User: The target is lipid-A-disaccharide synthase from Bacillota.

Target sequence: MKKVSILLVGGIRDEKAAKIIQNLKSGLSQREINADVQFVNTYKTQDLSIFEDKMDMVVTAGTAAIQTKLPVIQGLCLLYPWMGMDKLYQDIEKNIK

Starting minibinder: SRPFRRLLRAVIRIYNAITGIEATEEEEDLAIDFFYRKWEEEGMSQAAVLRELLRRMLRSLNQ

A model of the two together, with the target as the first chain:
């Protein structure tokens, strides 16, 4: 099983972020990916540089532009799952070493 | 139809409030557009689109 560290960023409440993390980890596990997910609220934190040495990629729960050296993957479907999740999983897979 | 789009936005804003989403206008627009196109391009009635939105919201809230 592949291991990945994902920084989840978005303007969402901690309770919602926890549910999003659970669903994301579950969906990736079905694709043989063990994800460690850490959430950062974009209204609370402006500088992500402290995460850049620790994390493999950024996934946005939204459309915000994120300044980082890490790969950034857009995950609006995390907010509105009716838009479909498969592209998000595929994009995450493409960014695993 | 501006009145229909406003209705969809109101429903999306209720969903955001329940789930703790602080969406930008762009993010709201993208979520709305998914359903608005069903009316505008696919010919579903406004009532059918609203029922589909509500069905999918409830499904999402139960996960």
């Amino acid at each position: 099983m592949k291991k990945v560290s994902i920084l989840l960023v978005g303007g969402i409440r901690d309770e919602k972020a926890a549910k999003i993390i659970q669903n994301l980890k579950s969906g990736l596990s079905q694709r043989e990916i063990n994800a460690d997910v850490q959430f950062v609220n974009t209204y609370k934190t402006q500088d992500l540089s402290i995460f850049e040495d620790k994390m493999d990629m950024v996934v946005t729960a939204g459309t915000a532009a994120i300044q980082t050296k890490l790969p950034v993957i857009q995950g609006l479907c995390l907010l509105y799952p009716w838009m479909g999740m498969d592209k998000l999983y595929q994009d995450i897979e493409k960014n695993i070493k | 139809s501006r009145p229909f789009r406003r209705l969809l936005r109101a429903v999306i804003r209720i969903y955001n409030a329940i789930t703790g989403i602080e969406a930008t206008e762009e993010e709201e627009d993208l979520a709305i557009d998914f359903f608005y196109r069903k009316w505008e391009e696919e010919g579903m009635s406004q009532a059918a689109v609203l029922r589909e939105l509500l069905r999918r919201m409830l499904r999402s809230l139960n996960q």

All structures and outcomes here come from computation, not from measurement.

What happens when the binder takes A17E, I21Y, A31F and Q63Y together?

Reply: Predicted affinity decreases sharply, so the starting sequence remains the working design. Originally, binder Ile21 rests on target Leu79, Ala31 on target Tyr80, Ala17 grazes target Arg13, and the Gln63 backbone hydrogen-bonds to target Lys19. The mutant cannot be placed reliably. Its new rings may crowd the interface, but no single substitution can be blamed.

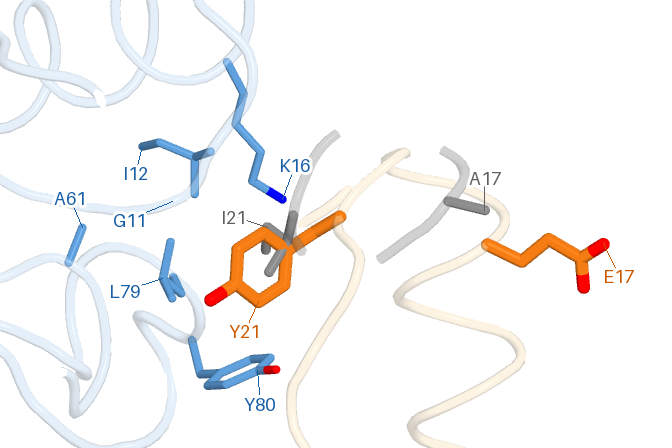
I21Y and A17E, with old side chains gray, new ones orange, and target Gly11, Ile12, Lys16, Ala61, Leu79 and Tyr80 blue. Throughout, dashed lines are the polar contacts of just the one model drawn; a bond that most other predictions lack is treated as absent in the text.

User: What about Y15W, in the first helix?

Reply: It is predicted to stabilize the complex, and this mutant becomes the working design. Like the tyrosine, binder Trp15 hydrogen-bonds to the target's Leu79 backbone and lies against its Tyr80 and Trp82. Target Trp82 also gains binder Ala31 and Leu53 as neighbours while losing Phe34. The larger ring probably fills this patch better while still donating a hydrogen bond.

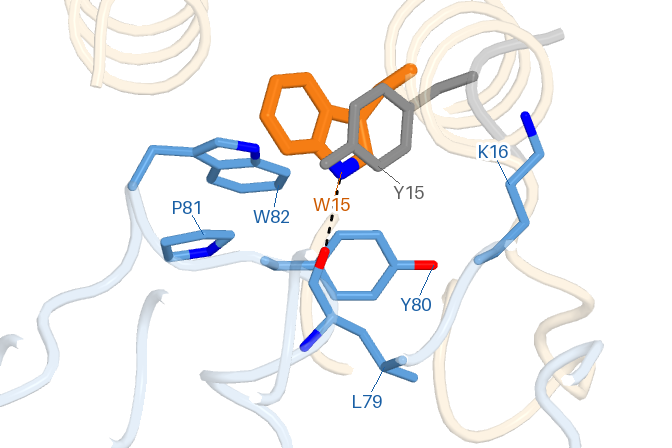
Y15W beside target Lys16, Leu79, Tyr80, Pro81 and Trp82.

User: And A23I with E27M?

Reply: Predicted affinity decreases greatly, and neither is kept. In the binder's second helix, Glu27 hydrogen-bonds to both the backbone and side chain of target Thr63. Methionine still touches target Gly62 and Leu76 but makes neither bond. Binder loop position 23 has only glancing contact either way, so the lost bonds are the likelier cause, though the pair is not separated.

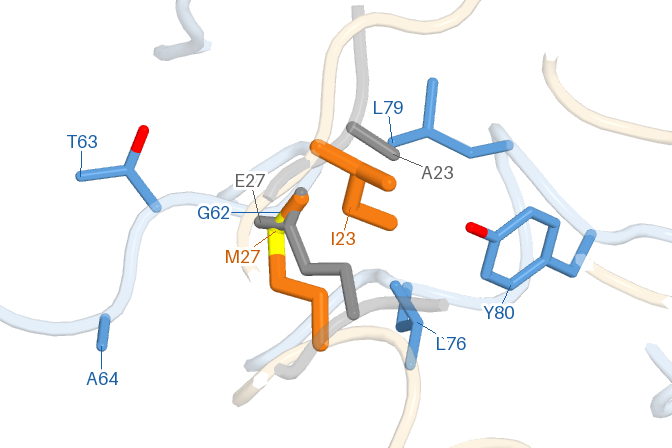
E27M and A23I near target Gly62, Thr63, Leu76 and Tyr80.

User: What does L30K do?

Reply: Predicted affinity is essentially unchanged, and the working design keeps Leu30. This second-helix leucine sits against target Leu76. Lysine preserves that contact and also reaches target Thr63, suggesting that its long hydrocarbon stem can stand in for leucine.

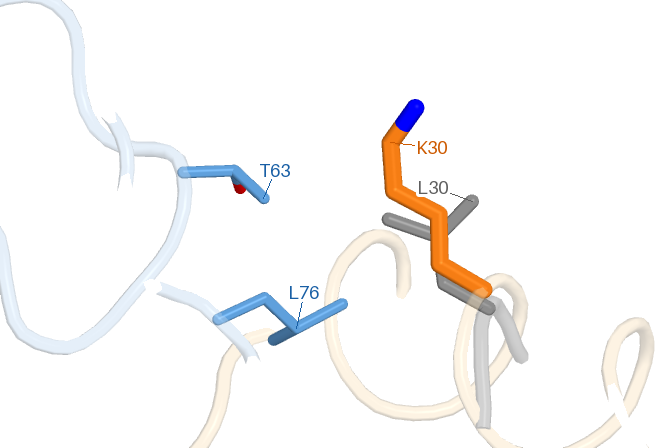
L30K with target Thr63 and Leu76.

User: How does A31G, next door, fare?

Reply: It is predicted to destabilize the complex and is set aside. The methyl group of binder Ala31 nestles against target Tyr80 and Trp82, which glycine hardly reaches. New backbone hydrogen bonds to target Gly11, Arg13 and Lys16 apparently do not make up for the lost packing, or perhaps for glycine's tendency to loosen a helix.

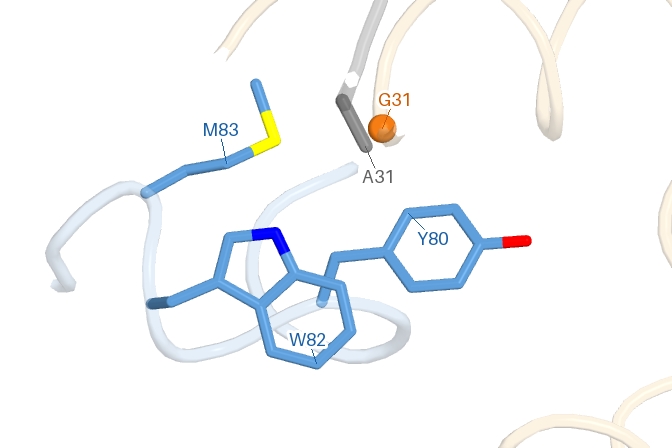
A31G facing target Tyr80, Trp82 and Met83.

User: What about F34Q?

Reply: There is a large decrease in predicted affinity, so Phe34 stays in the binder's second helix. Both side chains touch target Met83, but a polar amide is probably a poorer partner for methionine than an aromatic ring. Binder Ala31 also loses contact with target Trp82.

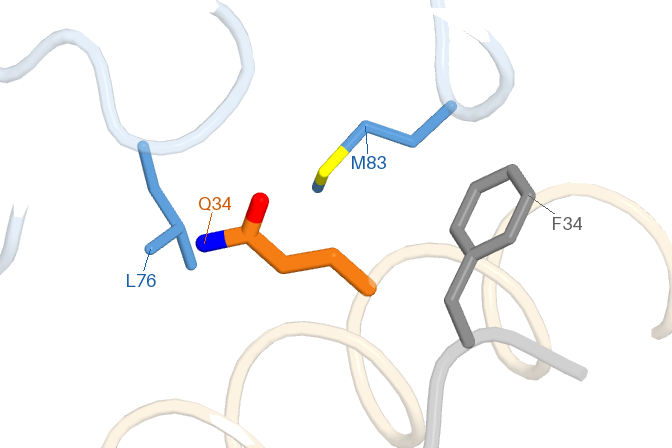
F34Q beside target Leu76 and Met83.

User: Suppose W15I, E22D, L30E and L53I come together.

Reply: They are predicted to destabilize the complex severely, and none is carried forward. The binder shifts position. Its Ile15 and Ile53 still touch target Trp82, but position 15 loses the bond to target Leu79 and the packing on Tyr80. Binder Glu30 trades contact with target Leu76 for hydrogen bonds to Thr63, and binder Asp22 makes a backbone bond to target Lys16. These polar gains seem unable to replace the disrupted packing.

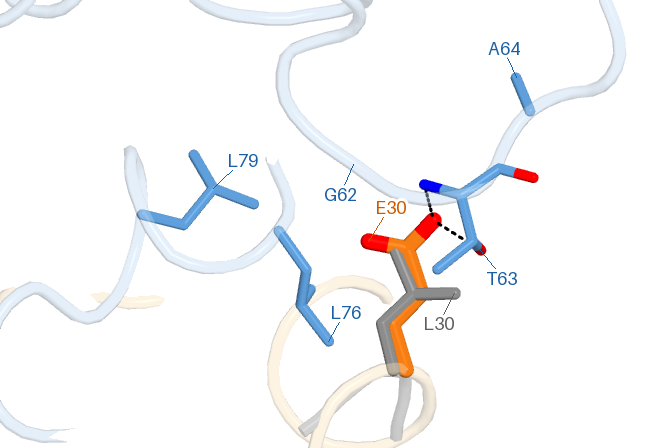
L30E near target Gly62, Thr63, Ala64, Leu76 and Leu79, with the old binder laid onto the new pose.

User: What about W15K and A23V?

Reply: Predicted affinity decreases steeply, leaving the working design as it is. No trustworthy arrangement emerges, so the new contacts are unknown. Binder Ala23 only brushes target Tyr80, making the exchange of Trp15's broad ring for a flexible, charged chain the more plausible cause.

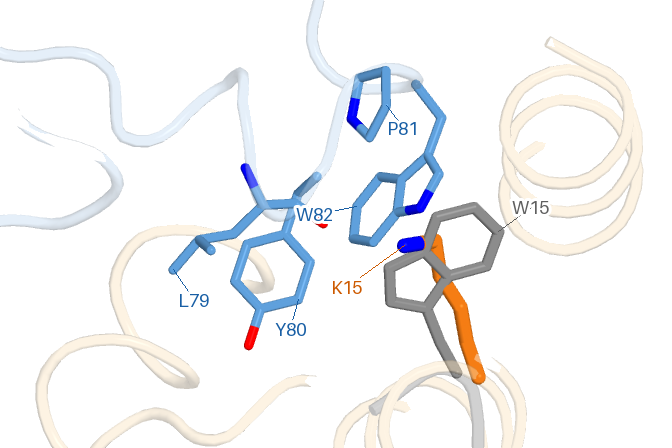
W15K overlaid on the earlier pose, with target Leu79, Tyr80, Pro81 and Trp82.

User: And W15F, I21V, E28D and F35W?

Reply: This set is predicted to destabilize the complex strongly and is dropped. Its placement is too uncertain to read contacts from. Phenylalanine cannot donate binder Trp15's hydrogen bond to target Leu79, and enlarging binder Phe35 might crowd target Trp82. The shorter side chains at 21 and 28, previously near target Leu79 and Tyr80, could also contribute.

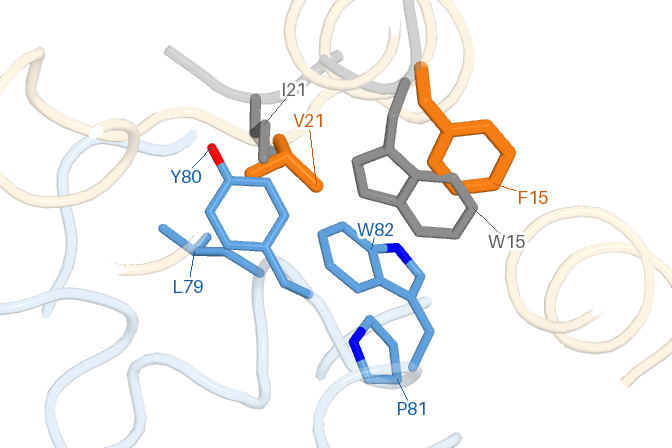
W15F and I21V overlaid on the earlier pose, with target Leu79, Tyr80, Pro81 and Trp82.

User: What does W15L do alone?

Reply: Predicted affinity decreases by a wide margin, so Trp15 stays. Leucine makes no lasting contact, giving up the bond to target Leu79 and the packing on Tyr80 and Trp82. Binder Ile12 and Ala31 also lose hold of target Trp82. Hydrophobicity alone seems insufficient at position 15.

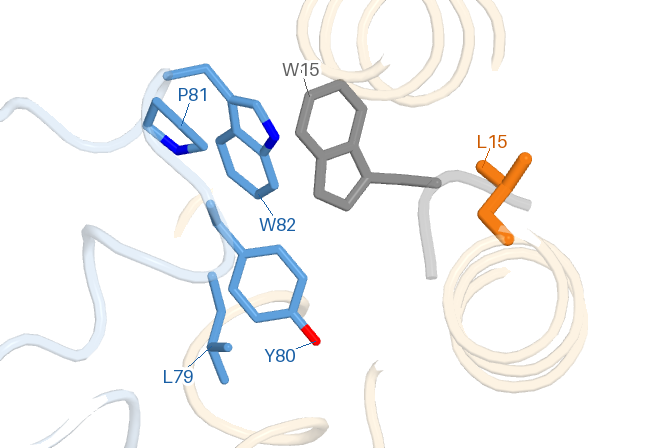
W15L with target Leu79, Tyr80, Pro81 and Trp82.

User: How about I21V, E22N, A31V and S60E?

Reply: Predicted affinity holds about level, and the mutant is not adopted. Binder Val21 still meets target Leu79, and Asn22 remains peripheral. Binder Val31 adds contact with target Leu76 and Met83, and Glu60, in the third helix, settles against target Pro81 and Trp82. However, binder Ile12 loses target Trp82, so gains and losses may cancel.

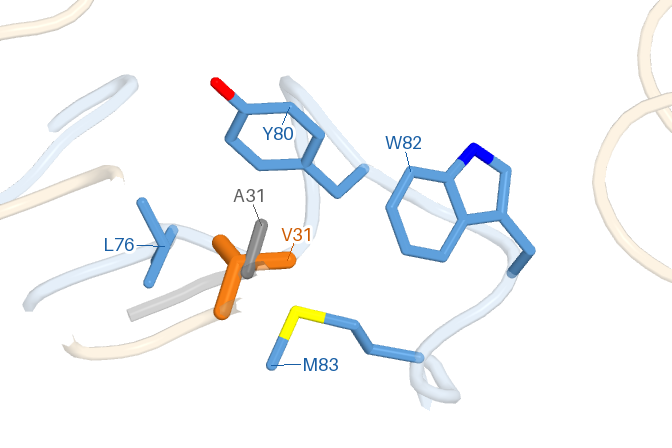
A31V among target Leu76, Tyr80, Trp82 and Met83.

User: What if A31G is paired with M57F?

Reply: Predicted affinity increases, and both enter the working design. Binder Gly31 again makes only faint contact, and the same backbone bonds to target Gly11, Arg13 and Lys16 appear. Since A31G alone is unfavorable, the gain points to M57F in the third helix. Both methionine and phenylalanine lie against target Trp82, but the rigid ring may suit its flat indole better.

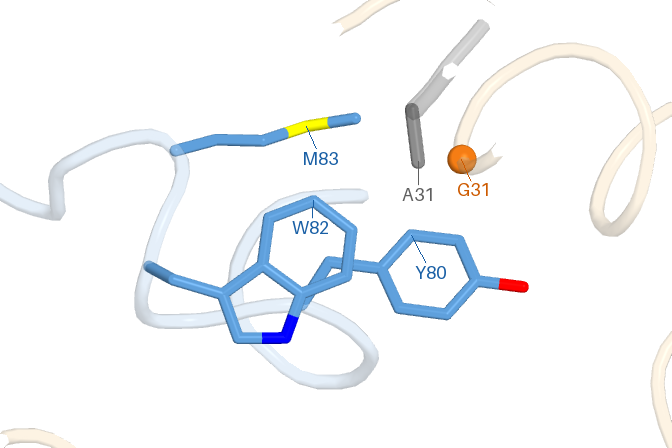
A31G near target Tyr80, Trp82 and Met83.

User: What does I12V do?

Reply: It is predicted to destabilize the complex substantially, so Ile12 stays in the binder's first helix. Valine touches the same target residues, Tyr80 and Trp82. Farther away, binder Glu22 loses target Tyr43 and binder Glu26 loses packing on target Thr63, while other contacts form. The contacts do not clearly explain so large an effect.

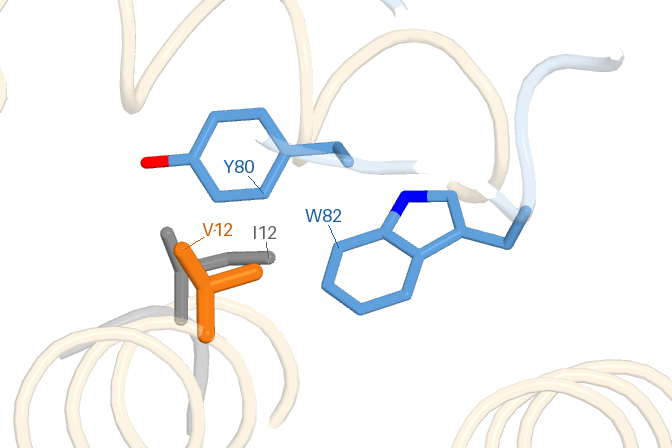
I12V against target Tyr80 and Trp82.

User: And I14L, I21T, E22D and L30K?

Reply: Together they are predicted to stabilize the complex, and all four join the working design. In the binder's loop, Thr21 keeps the contact with target Leu79 and adds a hydrogen bond to target Lys16. Asp22 exchanges bonds to target Gly11 and Tyr43 for a salt bridge with target Arg13. Binder Lys30 spans target Thr63 and Leu76, while position 14 stays off the interface. With L30K neutral earlier, a better match to the target's two basic residues is plausible, though unproven.

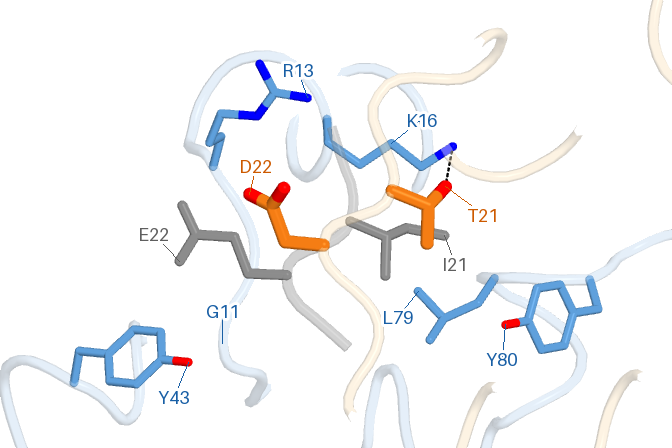
E22D and I21T with target Gly11, Arg13, Lys16, Tyr43, Leu79 and Tyr80.

User: What about D22P, A23M, K30L and G31S?

Reply: Predicted affinity decreases heavily, and none is retained. The mutant has no dependable modelled position. Proline cannot form binder Asp22's salt bridge to target Arg13 and may distort the loop. Leucine at 30 is tolerated earlier, but the larger residues at 23 and 31, near target Tyr80, may share the blame.

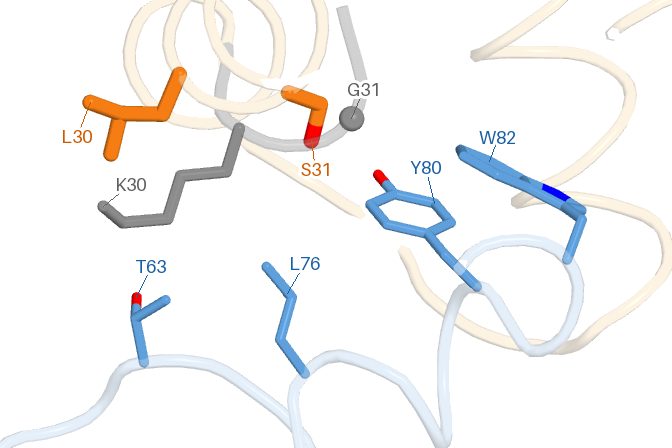
K30L and G31S overlaid on the earlier pose, with target Thr63, Leu76, Tyr80 and Trp82.

User: How do E27K and R56M fare?

Reply: The pair is predicted to destabilize the complex greatly and is discarded. In the working design, Glu27 hydrogen-bonds to the target's Thr63 backbone and Arg56 to its Trp82 backbone. The mutant's contacts are unresolved, but lysine cannot replace glutamate as an acceptor, nor methionine replace arginine as a donor. Either loss could matter.

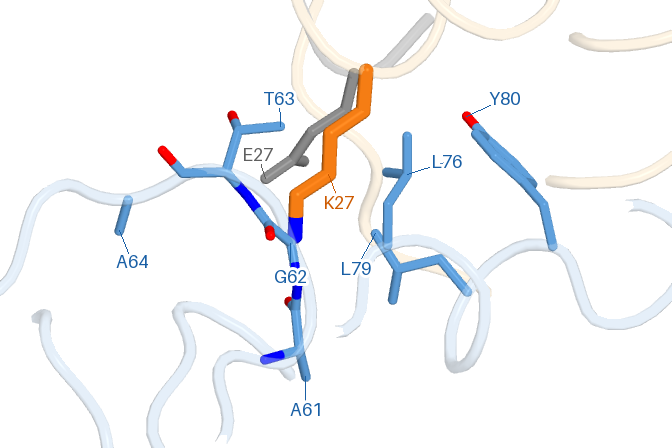
E27K overlaid on the earlier pose, with target Gly62, Thr63, Leu76, Leu79 and Tyr80.

User: What happens with W15I, T21I, G31L and R56E?

Reply: Predicted affinity decreases drastically, and the working design stands. No credible complex emerges. The substitutions remove side chains that hydrogen-bond to target Leu79, Lys16 and Trp82, and add bulk at binder position 31. Given the W15L result, losing Trp15 is probably part of the cause.

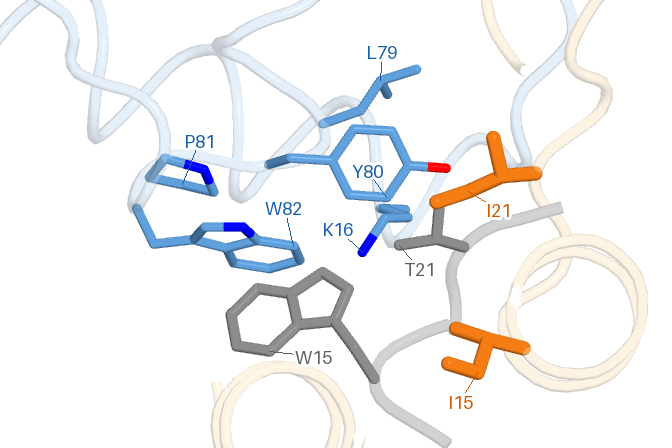
T21I and W15I with target Lys16, Leu79, Tyr80, Pro81 and Trp82.

User: Which design is best overall?

Reply: It is the working design carrying I14L, Y15W, I21T, E22D, L30K, A31G and M57F. Its predicted affinity is far above the start's, and its interface is modelled with confidence.

Final sequence: SRPFRRLLRAVIRLWNAITGTDATEEEEDKGIDFFYRKWEEEGMSQAAVLRELLRRFLRSLNQ

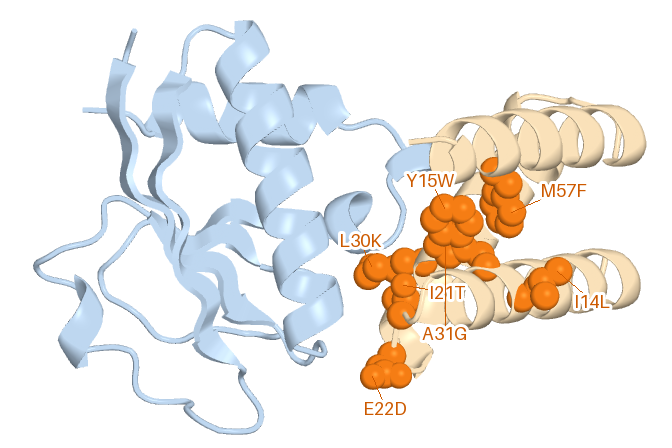
The final complex, with the target pale blue, the binder pale orange and side chains that differ from the start as orange spheres.

User: What does this target want from a binder?

Reply: The predictions favor hydrophobic and aromatic packing around the target's stretch from Leu79 to Met83. Binder position 15 does best with a large ring that also donates a hydrogen bond, tryptophan ahead of tyrosine. Binder Ile12, Phe35, Arg56 and Phe57 surround target Trp82, while Phe34 covers target Met83.

Beside that patch, they favor polar partners: binder Glu27 for target Thr63 and, on evidence from a combined mutant, Thr21 for target Lys16 and Asp22 for target Arg13. Binder position 30 accepts leucine or lysine. Position 31 appears to suit modest side chains, with glycine favored only alongside Phe57.

They argue against an aliphatic residue at 15, shortening Ile12, making Phe34 polar or, less certainly, giving up the hydrogen bonds of Glu27 and Arg56 or putting bulky residues at 31.